User: An aspartate in a target loop sits ringed by side chains of an antibody heavy chain. The target is a Ner winged helix-turn-helix DNA-binding domain-containing protein, and the binder is an Fv.

Target: MNEKSASKKASPKDWHRADIVAAVRKAGWSLRKLAKHHGYACATQLTVALDRPWPKGERLIAEAIGTDAQTIWPSRYADKDTTGSNKRNCQQGNRKAA

Starting Fv: VH: QVQLVQSGAEVKKPGASVKVSCKASGYTFTGYGMHWVRQAPGQRPEWMGWISSTGRVTKYSQKFQDRVNLTRDTSASTVFMELINLRFEDTAIYYCIRSLGGYPWGQGTLVTVSS VL: EIVLTQSPLSLPVTLGQPASISCRSSQDLRDPGGNTDLNWFQQRPGQSPRRLIYKVSNRDSGVPDRFSGSGSGTDFTLRISRVEAEDIGVYYCMQDLQHPLTFGQGTRLEIK

How do they meet?

Advisor: Every structure and outcome here is a computed prediction, with no assay behind it. Numbering runs sequentially along each chain. Heavy CDR-H2 surrounds that aspartate, target D68, and CDR-H3 touches target L60. Light CDR-L1 lies against target Y40, Q45 and W54, while light D37 and D96 form salt bridges with target K56.

User: Would a variant with heavy S52N and light P32L improve on the start?

Advisor: No, it is a large predicted setback. Heavy positions 52 and 54 both lose their hydrogen bonds to target D68. Light L32 still touches target W54 but lacks the proline's backbone bond to target R52. Either replacement could be responsible.

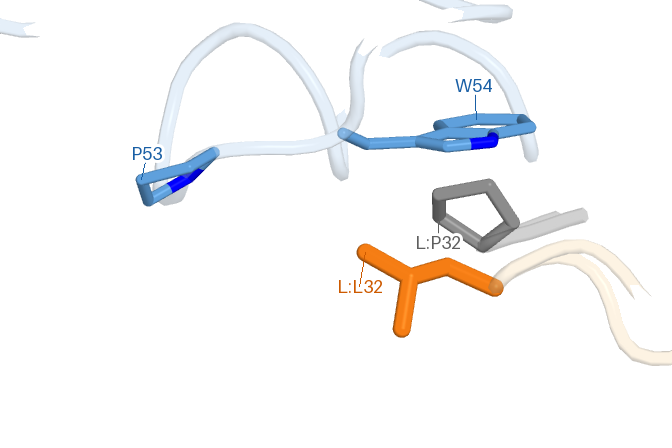
Light P32L near target P53 and W54, with the old binder overlaid on the new pose: old side chain gray, new orange, target residues blue. The close-ups each come from a single predicted structure, whose polar contacts are dashed; the description keeps to bonds found in a majority of the models.

User: How is binding affected by heavy R56Y with heavy T58N?

Advisor: Negatively, in the prediction. In CDR-H2, Y56 trades a salt bridge with target D68 for packing there and a hydrogen bond to target Q70. N58 gives up target N89 and only grazes Y77. The pose moves too, so the cause is unclear.

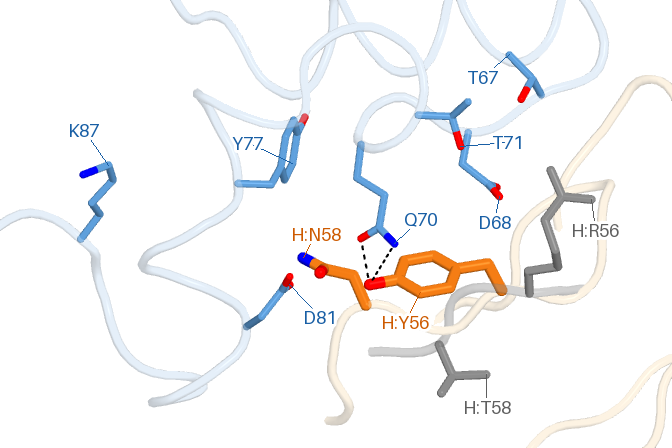
Heavy R56Y and T58N near target D68, Q70 and Y77.

User: Do heavy T54S and light P32L make a better or a worse binder?

Advisor: A worse one, as modelled. Heavy S54 keeps the hydrogen bond to target D68 but, lacking threonine's methyl group, stops nestling against T67 and D68. Light L32 again loses the backbone bond to target R52. Both losses are plausible causes.

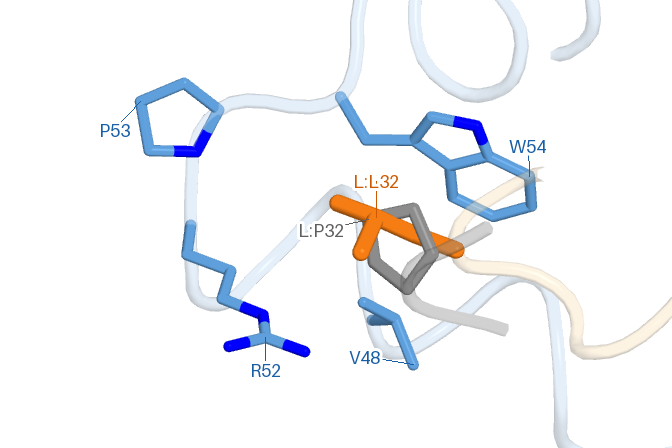
Light P32L near target R52 and W54.

User: Imagine changing only heavy T54F. How would affinity compare?

Advisor: Predicted affinity is far lower. Threonine fits against target T67 and D68 and offers D68 a hydroxyl. Phenylalanine is bulkier and cannot make that bond, which may explain the drop, but the variant has no reliable pose from which to read contacts.

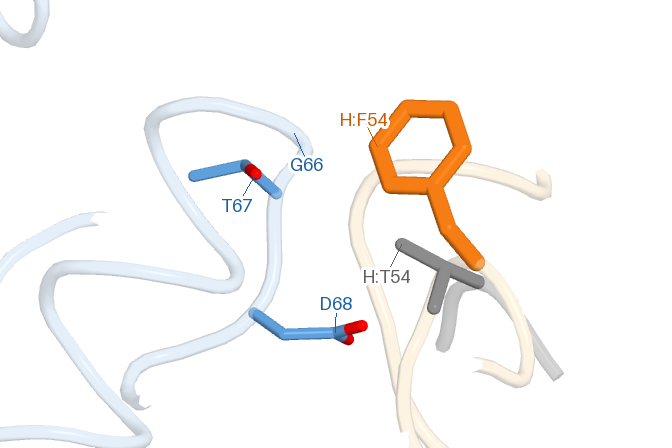
Heavy T54F near target G66, T67 and D68.

User: Would heavy S52D with light N35Q be an improvement?

Advisor: No, a predicted setback. Heavy D52 puts a negative charge beside target D68 in place of a hydrogen bond, and heavy T54 loses its hold on D68. Light Q35 stays against target Y40. Repulsion is a reasonable suspect, though this pair cannot isolate it.

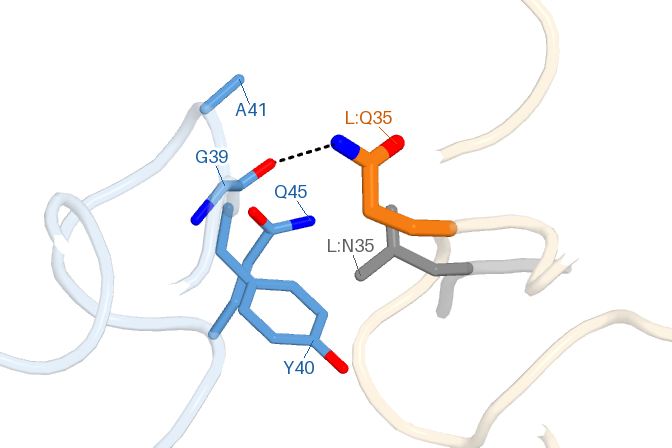
Light N35Q near target Y40 and Q45.

User: What do heavy V57T and heavy L100F do to binding?

Advisor: They are predicted to strengthen it, and this variant becomes the running best. T57 turns valine's packing against target D68 and Q70 into a hydrogen bond to D68. In CDR-H3, leucine touches only target L60, whereas F100 also reaches H38, K56, R59 and E63. A broad ring plausibly covers these helical side chains better, but the credit is shared.

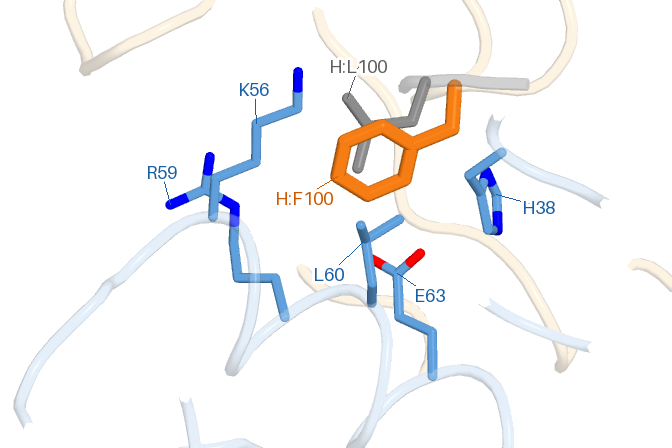
Heavy L100F among target H38, K56, R59, L60 and E63.

User: Is the binder better or worse with light N35S?

Advisor: Better by prediction, and the replacement is carried forward. In the running best, the asparagine bonds to the backbone of target G39 and leans on Y40. Serine keeps the Y40 contact and bonds to target Q45 instead. Light Y54 settles against target G39, while light D31 loses a bond to target Y40. The shorter polar side chain seems to fit this spot better.

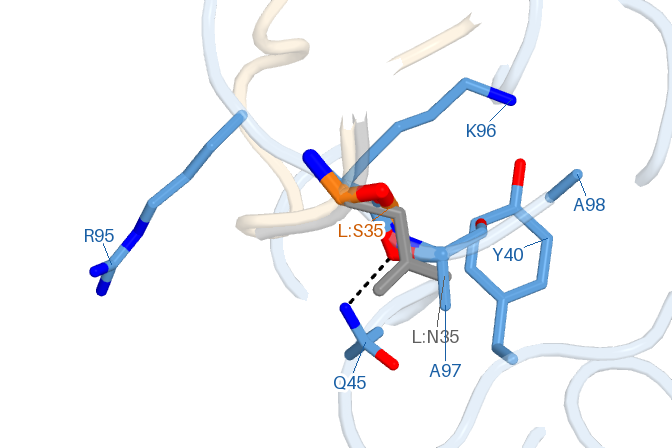
Light N35S near target Y40 and Q45, with the old binder overlaid on the new pose.

User: Suppose the running best takes heavy T54Y and light K55V. How does affinity compare?

Advisor: It is computed to be far lower. Heavy Y54 still touches target T67 and D68 but bonds to the G66 backbone instead of D68. In CDR-L2, V55 loses lysine's bond to the target H38 backbone and its contact with Y40. The result echoes heavy T54F, though the lysine's loss may also count.

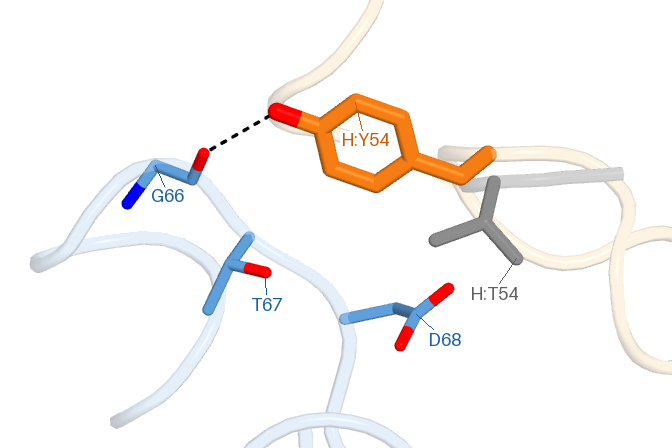
Heavy T54Y near target G66, T67 and D68, with the old binder overlaid on the new pose.

User: Would switching to heavy G101I with light G33S improve things?

Advisor: Yes, a predicted improvement, and the new running best. Heavy G101 has no stable contact, whereas isoleucine rests against target H37 and H38. Light S33 keeps the backbone bond to target Q45, adds a side-chain bond to it, and fits against V48 and W54. Both probably fill space that glycine leaves empty, in shares that cannot be separated.

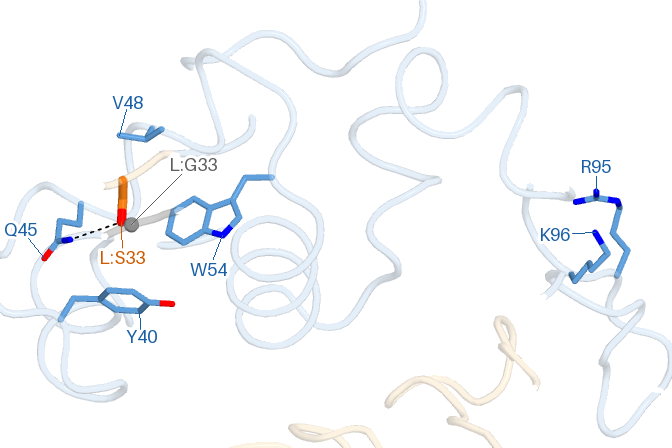
Light G33S near target Q45, V48 and W54.

User: How does binding respond to heavy F100L with light S33G?

Advisor: It is predicted to weaken. Both positions revert to their starting residues. Heavy L100 keeps target H38 and L60 but misses K56, and light G33 retains only its backbone bond to target Q45. At least one of the larger side chains evidently contributes.

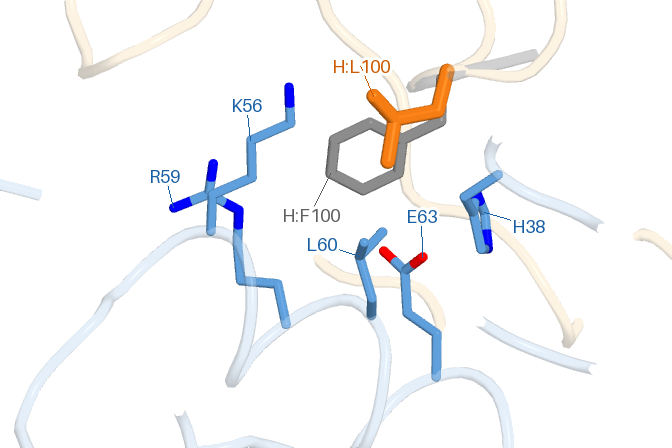
Heavy F100L near target H38, K56 and L60.

User: Does heavy S52A give a better or a worse binder?

Advisor: Neither; predicted binding stays comparable, so the running best stands. Alanine loses the hydrogen bond to target D68 and merely brushes it. That bond appears dispensable here, perhaps because neighbouring side chains still hold D68.

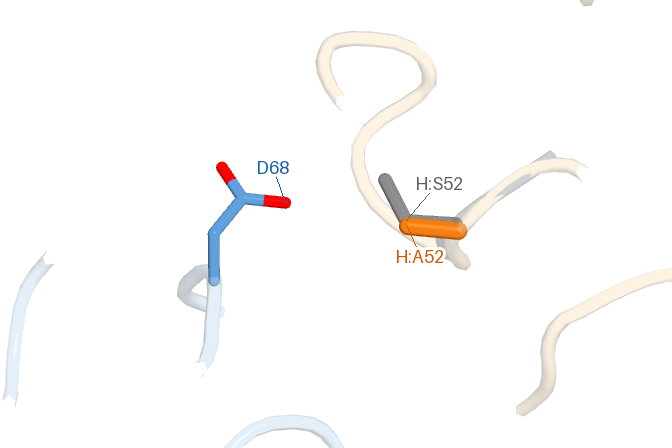
Heavy S52A beside target D68.

User: Picture the running best with heavy R56H and heavy T58H. What happens to affinity?

Advisor: It is roughly unchanged in the model. H56 gives up the salt bridge to target D68 and a hydrogen bond to T67. Heavy position 58 goes from grazing target S85 to no lasting contact. The salt bridge seems to matter less than its chemistry suggests.

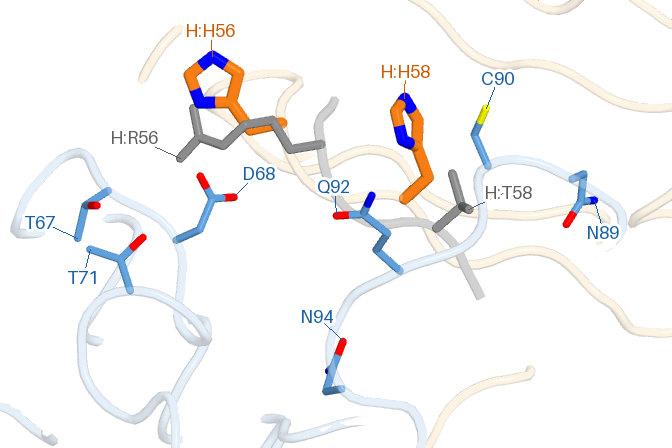
Heavy R56H and T58H near target T67, D68 and N89.

User: Would heavy R56E improve on the running best?

Advisor: No, the predicted change is lateral. Glutamate loses the same bonds and brings a like charge near target D68, while heavy T57 gains a backbone bond to D68. Tolerance of a charge reversal argues against blaming the lost salt bridge alone for the setback with heavy R56Y and T58N.

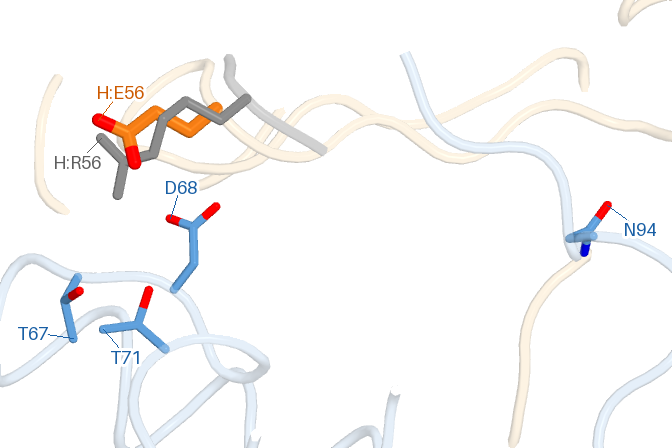
Heavy R56E near target T67 and D68.

User: How is binding affected by heavy T57R?

Advisor: Hardly at all, as computed. Threonine hydrogen-bonds to target D68 and Q70, while arginine simply lies against them, forming no salt bridge. Packing appears to serve about as well here.

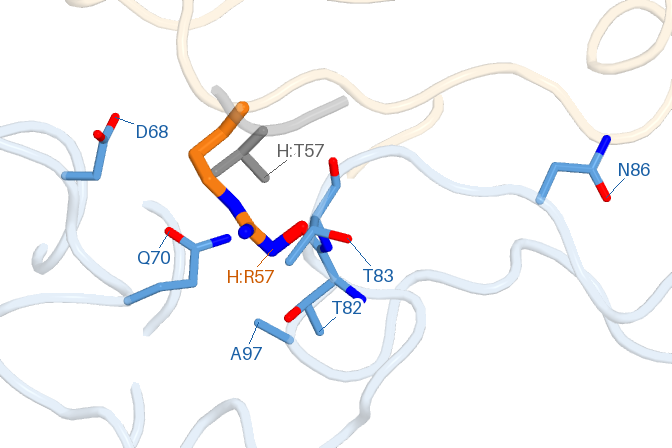
Heavy T57R near target D68 and Q70.

User: Better or worse with heavy G33L?

Advisor: Worse, by prediction. This CDR-H1 glycine bonds through its backbone to target E63. Leucine loses that bond and only skims target R59 and E63. Heavy S53 picks up bonds to E63, but heavy T54 loses packing against target D68. The added bulk probably prevents a close approach.

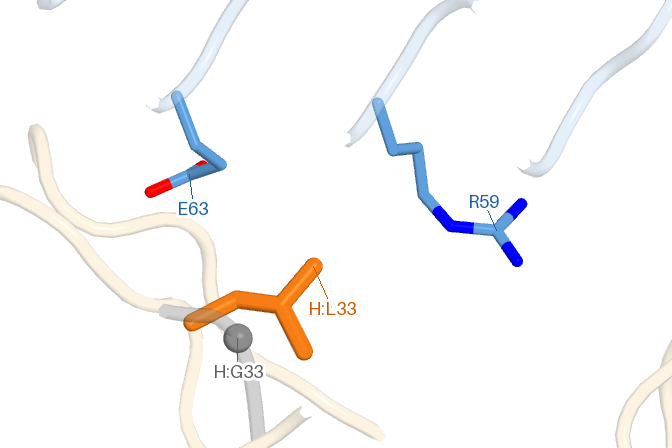
Heavy G33L near target R59 and E63.

User: Imagine heavy G31D together with heavy T57V. How would affinity compare?

Advisor: Expected affinity is comparable. Heavy position 31 only brushes target E63 either way, and V57 exchanges hydrogen bonds to target D68 and Q70 for packing. This hints that heavy F100 drives the earlier gain it shares with T57, without proving it.

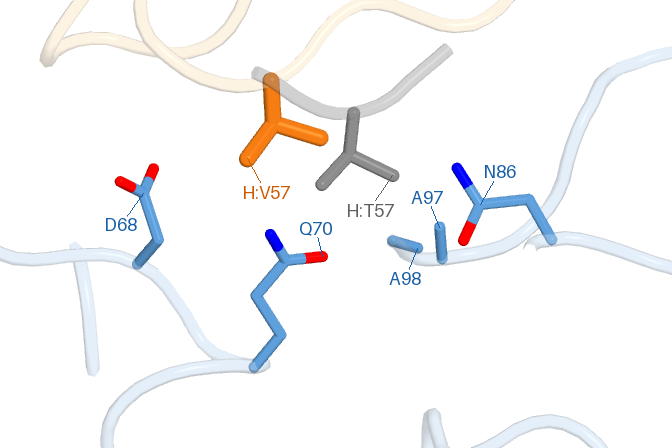
Heavy T57V near target D68 and Q70.

User: Would heavy S52N with heavy I101V be an improvement?

Advisor: No, a lateral move in the prediction. N52 keeps a hydrogen bond to target D68, though heavy T57 loses its own. The shorter V101 touches target H37 but not H38. Asparagine is thus tolerated here, so its earlier setback may reflect light P32L or the different background.

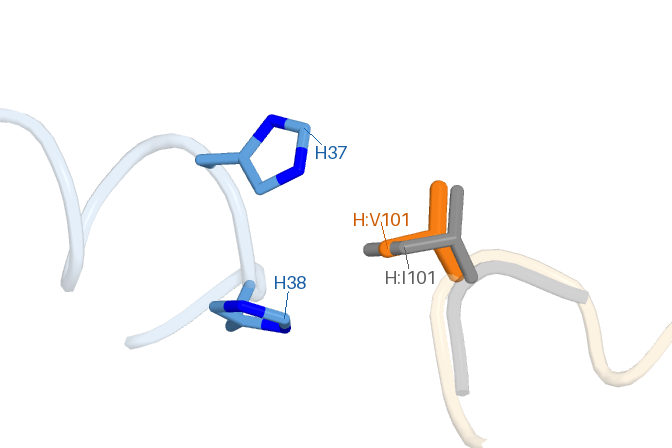
Heavy I101V near target H37 and H38.

User: Which design comes out best overall?

Advisor: The one carrying heavy V57T, L100F and G101I with light G33S and N35S. Its predicted binding is far better than the start's, and its modelled interface is confident.

Final Fv: VH: QVQLVQSGAEVKKPGASVKVSCKASGYTFTGYGMHWVRQAPGQRPEWMGWISSTGRTTKYSQKFQDRVNLTRDTSASTVFMELINLRFEDTAIYYCIRSFIGYPWGQGTLVTVSS VL: EIVLTQSPLSLPVTLGQPASISCRSSQDLRDPSGSTDLNWFQQRPGQSPRRLIYKVSNRDSGVPDRFSGSGSGTDFTLRISRVEAEDIGVYYCMQDLQHPLTFGQGTRLEIK

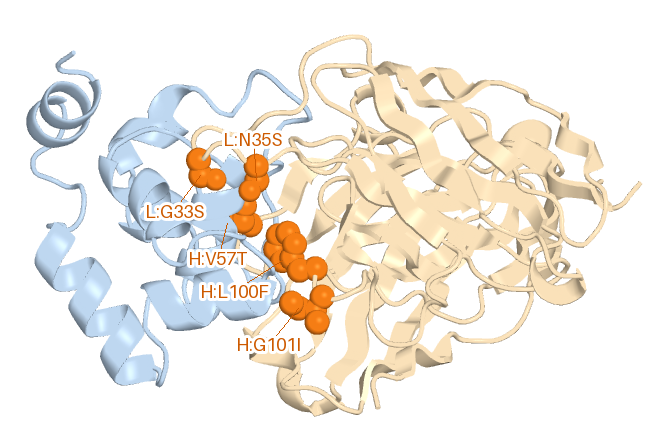
The final complex, with the target pale blue, the binder pale orange and side chains that differ from the start as orange spheres.

User: What does this target want from a binder?

Advisor: The predictions favor hydrophobic side chains in CDR-H3: phenylalanine at heavy 100 against target H38, K56 and L60, and isoleucine or perhaps valine at heavy 101 by target H37. They favor small hydroxyl side chains around target Q45, with serine at light 35 and probably light 33. They also favor threonine at heavy 54 against target T67 and D68, and glycine at heavy 33 by target E63.

Light D37 and D96 pair with target K56 in both the starting and final designs, though neither is varied. Light P32 and K55 seem worth keeping, on evidence from paired replacements only. Heavy 52, 56 and 57 tolerate several side chains despite their bonds to target D68. The predictions disfavor aromatic rings at heavy 54, bulk at heavy 33 and, less certainly, an acid at heavy 52.